Fitting a nanobody to a DUF4440 domain-containing protein

This site on the DUF4440 domain-containing protein from Eubacteriales Family XII. Incertae Sedis poses a mixed chemical problem. Aromatic and aliphatic side chains offer greasy surface to bury, but acidic and polar groups lie among them, and covering those without supplying a partner costs energy. Every structure and outcome here is computed, and no binding has been measured.

Target sequence: MERSLDQIRKDIDKGNAKWIQAWKNQDSVALSNAFHPNGAILTDGGAMMHGRKEIAEGIGQTMKRIGRAVFTIETIDVYHVDGDIYEKGKYTLTTEHTEDSSGNFVVVWKYGEDGELYFYRDIGI

Starting nanobody: QVQLQESGGGLVQAGGSLRLSCAGSGRTFSRYIMAWFRQAPGKEREFVSSISWSGSSSVYRDSVKGRFTIARDNAANAVYLQMNSLKPEDTAVYYCAAYSPRLYSDYWGQGTQVTVSS

Predicted complex (target, then binder):
């Protein structure tokens, strides 16, 4: 892969923006499309949502229960090691049911065959 | 995994008080938004109150503001709902819920019955 770090960071910003907008719009299909077709979310309970269909179904139920969720994301570090792209970041969250929540995350990104960058592994711990 | 168990429900006269407890096992509550919901027969489950990860902010449905107080004790892995000045319309099954970081999963208890008689 010959993409520069600057390009990778721009692509991460685009992917994060899609993820953020999907939550704001309560749009589980748009959320799932921010993921690689073989992407997965491993929940803190150990269950895995693998692929866009499972992600859309699982997250869609939560979207119905919690309503509009507004995230912000700040990318802290990006590591590009032998084709793997890792993002360490910080998020904030506001919903109808809570304010002033924040935390850290680490995700793995992967370029698709279309040349776009997608969430590949998201471990919800 | 998080397993949630509510307790403290029962029968109480209007104007009375109850304190609901929600005990967790498996993982600590400190990473979760905690909430109470309730469901009366034939009605949809409705939001009652929530408390942020740190406990620094709380949200209440309008009809319970000033009467109900949510609190969390992360050391005890527990969340409480103090319910004062109870009304017959507060009668419902009360459910404790936990929302994981980034909202990728949610966990629910089995509920505890609260019945308020006139």

Residues are numbered sequentially along each chain, without an antibody numbering scheme. In the starting model, the binder's CDR3 lies against the target's hydrophobic residues, CDR1 meets target D44, and CDR2 meets the loop around target H97. Each design applies its swaps to the current lead, the best sequence so far, which is initially the starting nanobody.

1. Y104H versus the current lead: predicted binding is far weaker. In the lead, Y104 of CDR3 hydrogen-bonds to target W19 and D122 and nestles among target W19, W23, I41 and I59. The histidine variant has no reliable placement on the target. Its smaller, more polar ring probably cannot both fill the space and reach those partners.

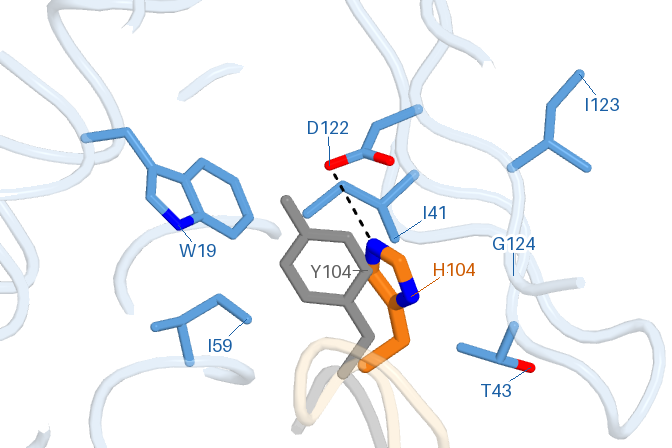
Y104H near target W19, I41, I59 and D122, with the old side chain gray, the new one orange and target residues blue. Only one of the repeated predictions is pictured each time, with dashes for its possible hydrogen bonds; the text follows the consensus of the predictions, so the two can differ.

2. The pair V59F+R102N is predicted to underperform the lead badly. V59 in CDR2 rests on target H97, while R102 in CDR3 lies along target W19, Y91 and F105 and forms a salt bridge with target D122. No dependable complex emerges. Asparagine lacks arginine's reach and charge, but the added bulk of phenylalanine could also be responsible.

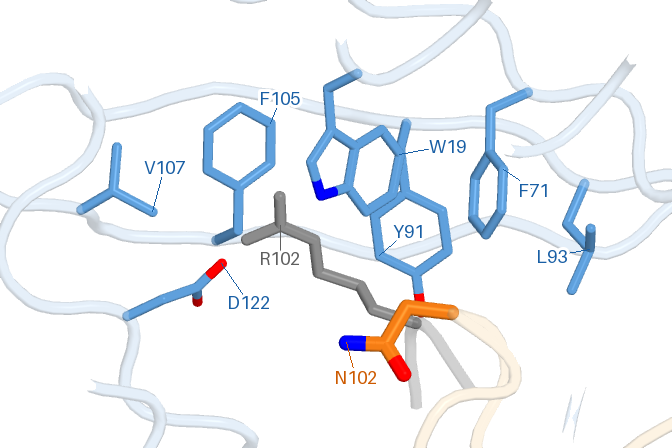
R102N, laid onto the lead's pose, near target W19, Y91, F105 and D122.

3. For the S52L+Y104K variant, computed binding is much weaker than the lead's. S52 in CDR2 only grazes target E99, so it has little to lose, whereas Y104 is deeply engaged. The model cannot settle on a bound arrangement. Trading the ring for a charged, flexible chain is the likelier cause, though these swaps are not separated.

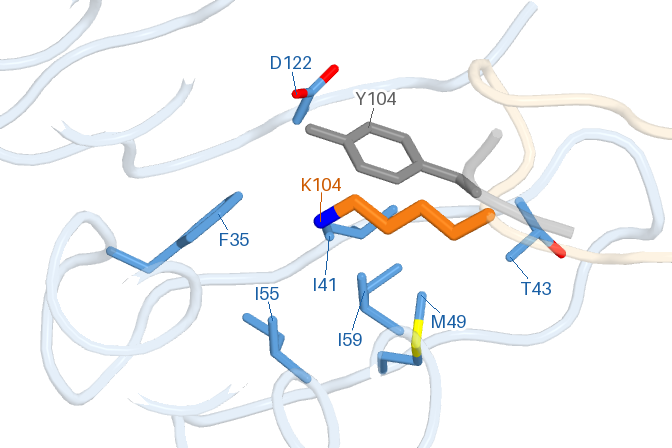
Y104K, laid onto the lead's pose, near target I41, I59 and D122.

4. With Y104A, predicted binding suffers severely, and again the docking is uncertain. Alanine removes the ring and hydroxyl while adding no charge or bulk. This suggests that the tyrosine actively holds the complex together through its packing and its hydrogen bonds to target W19 and D122.

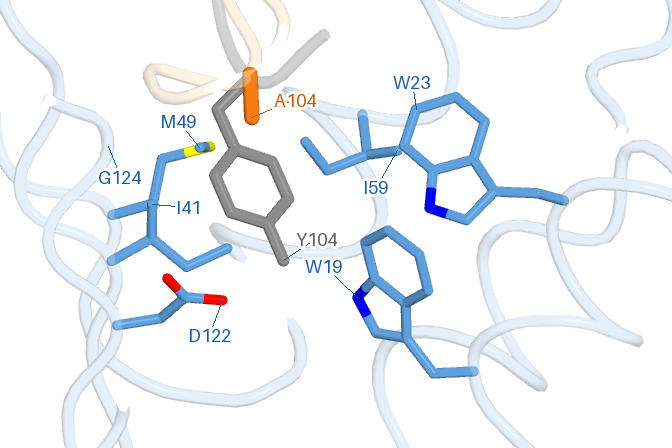
Y104A, laid onto the lead's pose, near target W19, W23, I59 and D122.

5. As for W53Q+S100N, the nanobody is expected to bind better, and this becomes the current lead. W53 in CDR2 and S100 in CDR3 only brush the target, whereas Q53 hydrogen-bonds to target S101 and N100 to target Y91. CDR3 also rearranges: binder P101 gains target W23 and I66, binder L103 leaves target W23, F71 and L93, and binder Y99 gains a hydrogen bond to target T98. Amides seem to suit these polar partners, but neither swap can take sole credit.

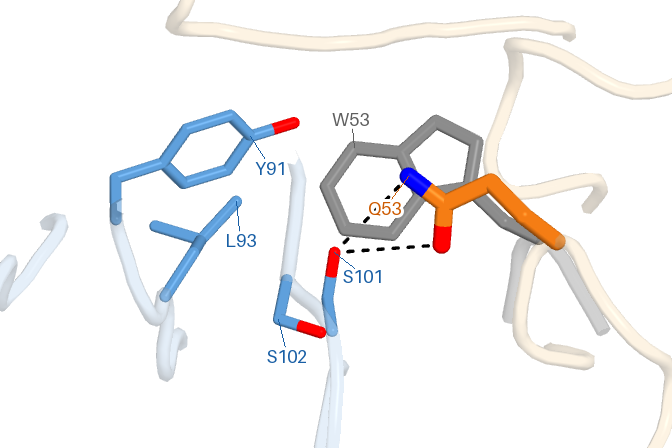
W53Q near target Y91, S101 and S102.

6. S50V+Y107F against the current lead: far weaker in the prediction. S50 in CDR2 hydrogen-bonds to the backbone of target H97, and Y107 in CDR3 to target D44 and the G45 backbone. Both swaps delete a hydroxyl, and the variant finds no convincing position. Either loss could matter, as could valine's branched shape.

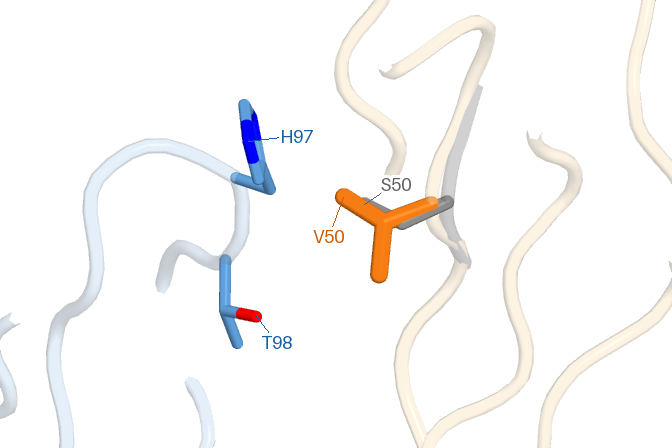
S50V, laid onto the lead's pose, beside target H97 and T98.

7. The CDR3 pair P101L+L103Y falls far short of the lead in modelled binding. In the lead, P101 sits against target W23, I66, F71 and L93, and L103 against target D44. The variant's contacts cannot be trusted. Both replacements are larger, and losing proline frees the backbone, so crowding or a changed loop shape is plausible.

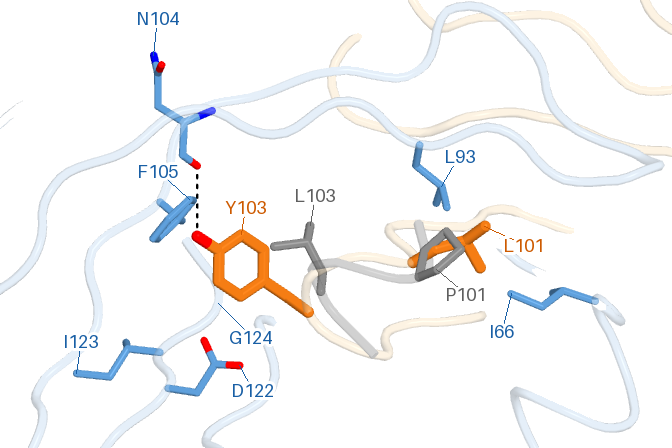
P101L+L103Y near target I66, L93, F105 and G124.

8. The Y104V variant has much weaker predicted binding than the lead and no well-defined complex. Valine is hydrophobic, but it is short and has no side-chain group to hydrogen-bond with target W19 or D122. Greasiness alone appears insufficient here.

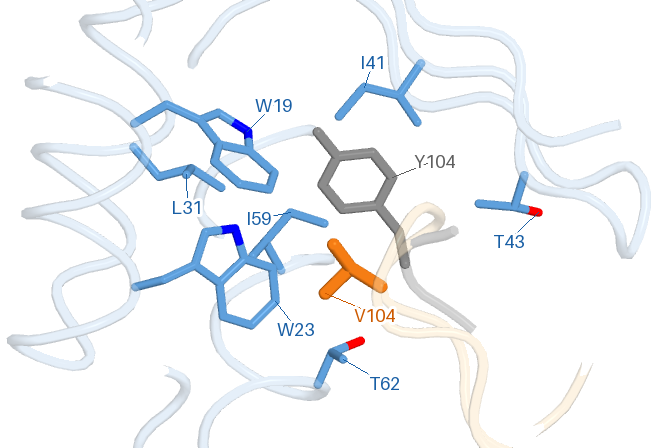
Y104V, laid onto the lead's pose, near target W19, W23, I41 and I59.

9. With S52N, computed binding improves, giving a new lead. Serine only skims target E99 and D100, while the longer asparagine rests on D100 and hydrogen-bonds to its backbone. That gain apparently outweighs losses elsewhere: binder R31 drops its hydrogen bond to the target I125 backbone, binder Y99 leaves target I66, and binder P101 leaves target F71.

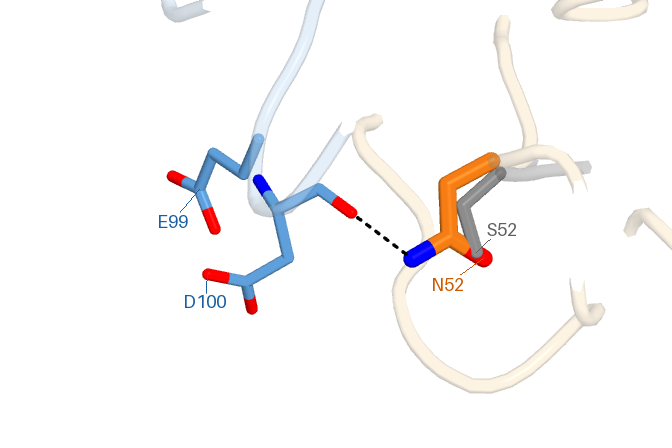
S52N beside target E99 and D100.

10. As for Y107F, the nanobody ends up with better predicted binding, and the swap is kept. Phenylalanine gives up the hydrogen bonds to target D44 and G45 and hardly reaches G45. Meanwhile, binder R31 and Y99 recover the contacts just lost, and binder P101 gains target A69, so the binder may seat better overall. This also casts suspicion on S50V in design 6, although the lead has changed since.

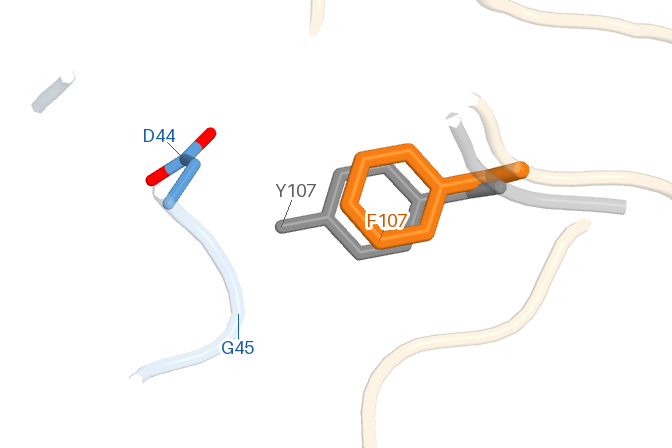
Y107F beside target D44 and G45.

11. R31L+S58H versus the current lead: weaker by prediction. In CDR1, leucine retains arginine's packing on target I125 but cannot hydrogen-bond to its backbone. Position 58 in CDR2 makes no lasting contact with either side chain. The missing bond is the visible change, but an indirect effect of histidine remains possible.

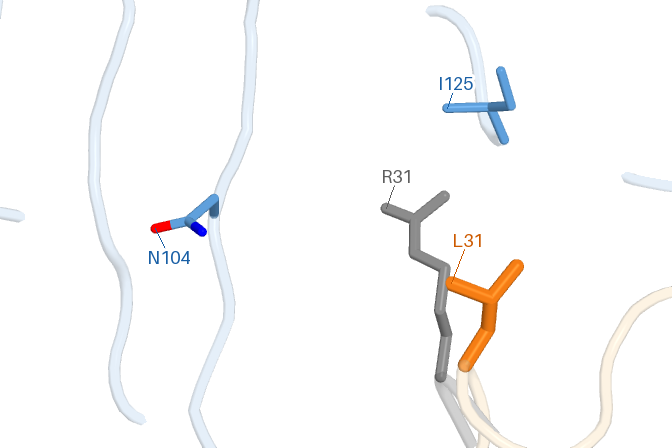
R31L near target N104 and I125.

12. The single swap S57G is predicted to underperform the lead. S57 in CDR2 lies against target D100, while glycine merely grazes target E99. Binder N52 gains a hydrogen bond to the E99 backbone, but binder Y99 loses target I66 and binder P101 loses target A69 and F71. In this setting, the CDR2 change seems to loosen CDR3's packing.

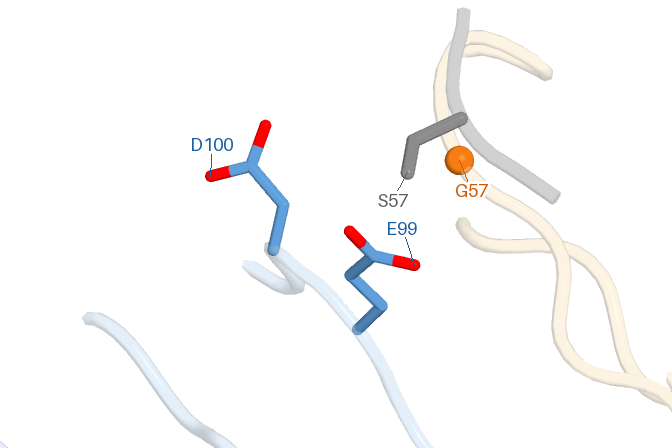
S57G beside target E99 and D100.

13. For the R102K variant, modelled binding is on par with the lead's, and the lead stays. Lysine keeps the packing on target W19, F71, Y91 and F105 but loses the salt bridge to target D122. A long, positively charged side chain lying along these rings may therefore matter more than that particular ion pair.

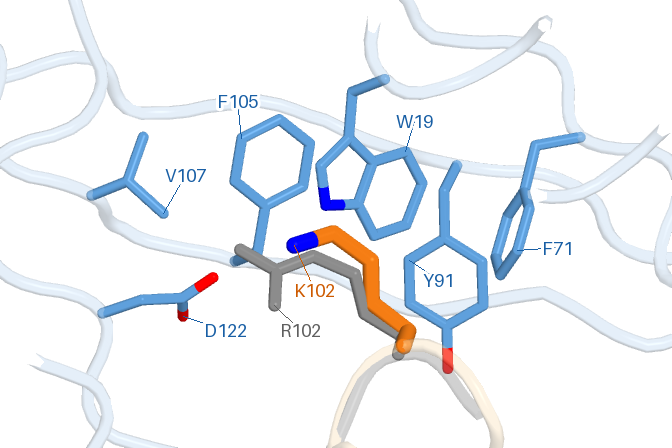
R102K among target W19, F71, Y91, F105 and D122.

14. With S57G+F107Y, predicted binding suffers. Tyrosine restores the hydrogen bonds to target D44 and G45, and binder N52 bonds to the target E99 backbone. However, position 57 leaves target D100, binder Y99 loses target I66, and binder P101 loses target W23 and A69. As in design 12, added hydrogen bonds do not appear to repay lost packing.

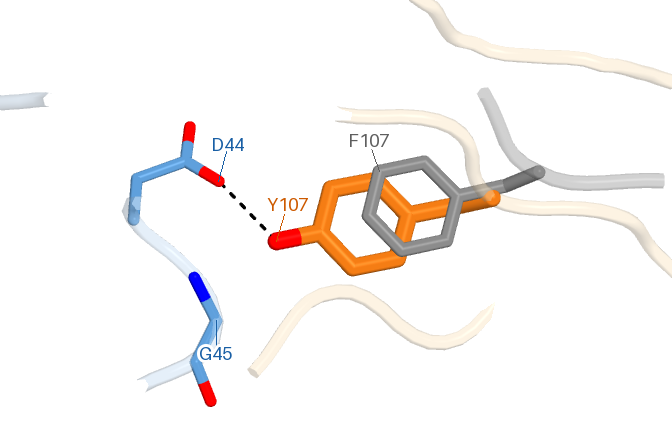
F107Y beside target D44 and G45.

15. As for Y104R, the nanobody is expected to bind far worse. Arginine touches target M49 in place of all the tyrosine's partners, and forms no salt bridge with target D122. Binder R31 also loses its bond to target I125, and binder P101 leaves target A69. Together, the replacements at 104 suggest a need for a large ring with a well-placed polar tip.

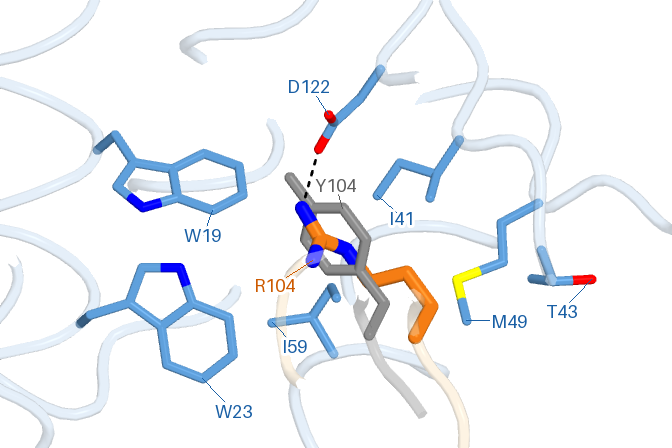
Y104R near target W19, W23, M49 and D122.

16. M34L versus the current lead: equivalent in the prediction, so the swap is not kept. Neither side chain at this CDR1 position holds a contact with the target. Exchanging similarly sized hydrophobic residues away from the interface plausibly changes little.

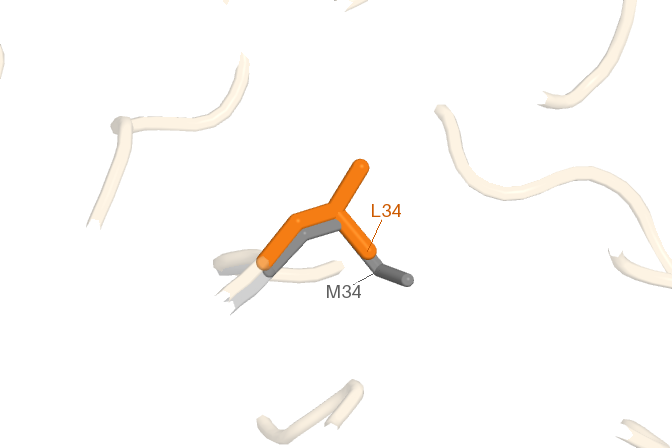
M34L, with no target residue close enough to be drawn.

17. The pair R31L+S57G is predicted to outperform the lead and takes its place. R31 had engaged target I125 and S57 target D100, yet neither replacement keeps a steady contact. The contacts do not explain the gain. S57G alone and R31L with S58H both fared worse against this same lead, so the benefit seems to depend on the combination.

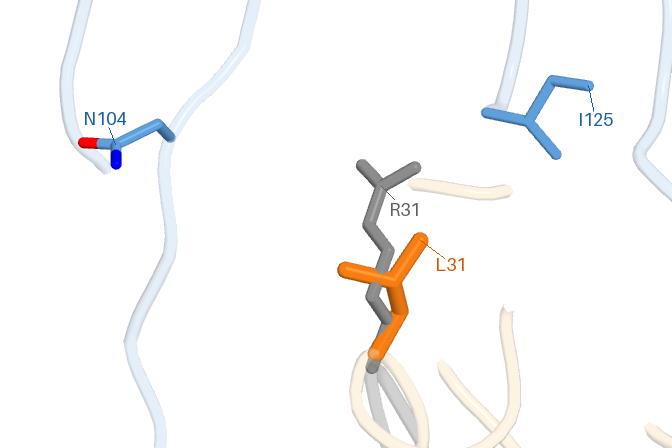
R31L near target N104 and I125.

18. For the CDR3 variant L103R+S105D, computed binding is much weaker than the lead's. Arginine lies on target G124 as leucine did. Aspartate turns serine's glancing contacts into hydrogen bonds with target T43 and the D44 backbone, but brings its negative charge close to D44's own. Binder T28 also loses target D44, and binder P101 loses target W23 and A69. Repulsion is a reasonable suspect, though the arginine may contribute.

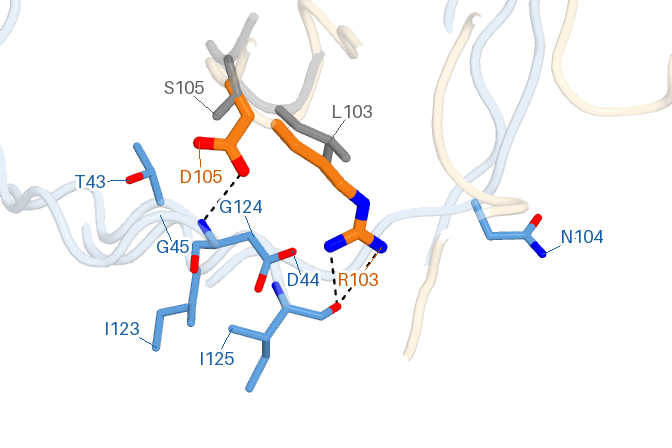
L103R+S105D near target T43, D44, G45 and G124.

The best design overall is design 17, which carries R31L+S52N+W53Q+S57G+S100N+Y107F. Its modelled interface is confident, and its predicted binding is far better than that of the starting nanobody.

Final sequence: QVQLQESGGGLVQAGGSLRLSCAGSGRTFSLYIMAWFRQAPGKEREFVSSINQSGSGSVYRDSVKGRFTIARDNAANAVYLQMNSLKPEDTAVYYCAAYNPRLYSDFWGQGTQVTVSS

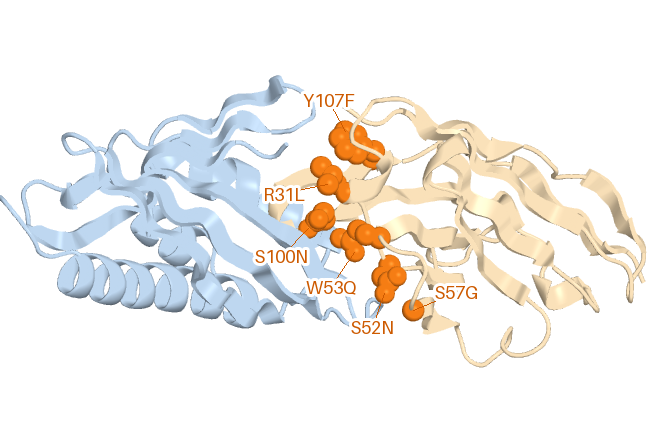
The final complex, with the target pale blue, the binder pale orange and side chains that differ from the start as orange spheres.

For this target, the predictions favor a CDR3 that fills the hydrophobic surface while satisfying the polar groups within it. Binder position 104 wants tyrosine, packed against target W19, W23, I41 and I59 and bonded to W19 and D122. Position 102 accepts a long arginine or lysine along the target's aromatic rings. Compact P101 covers target W23, I66, A69, F71 and L93, and several weaker designs erode that packing.

Around this core, the models favor neutral polar side chains: binder N52 for the target D100 backbone, and Q53 with N100 for target S101 and Y91. Binder S50 is worth keeping for its bond to the target H97 backbone. In the final model, binder T28 and Y32 bond to target D44 and binder D106 pairs with target R65, though none of these was varied. Position 107 does better as phenylalanine than tyrosine, and L31 and G57 are favored only as a pair.

The predictions argue against replacing Y104 and, less certainly, against shortening position 102, enlarging 101 and 103 together, or placing an acid beside target D44. A new hydrogen bond looks most useful when the packing of CDR3 largely survives it.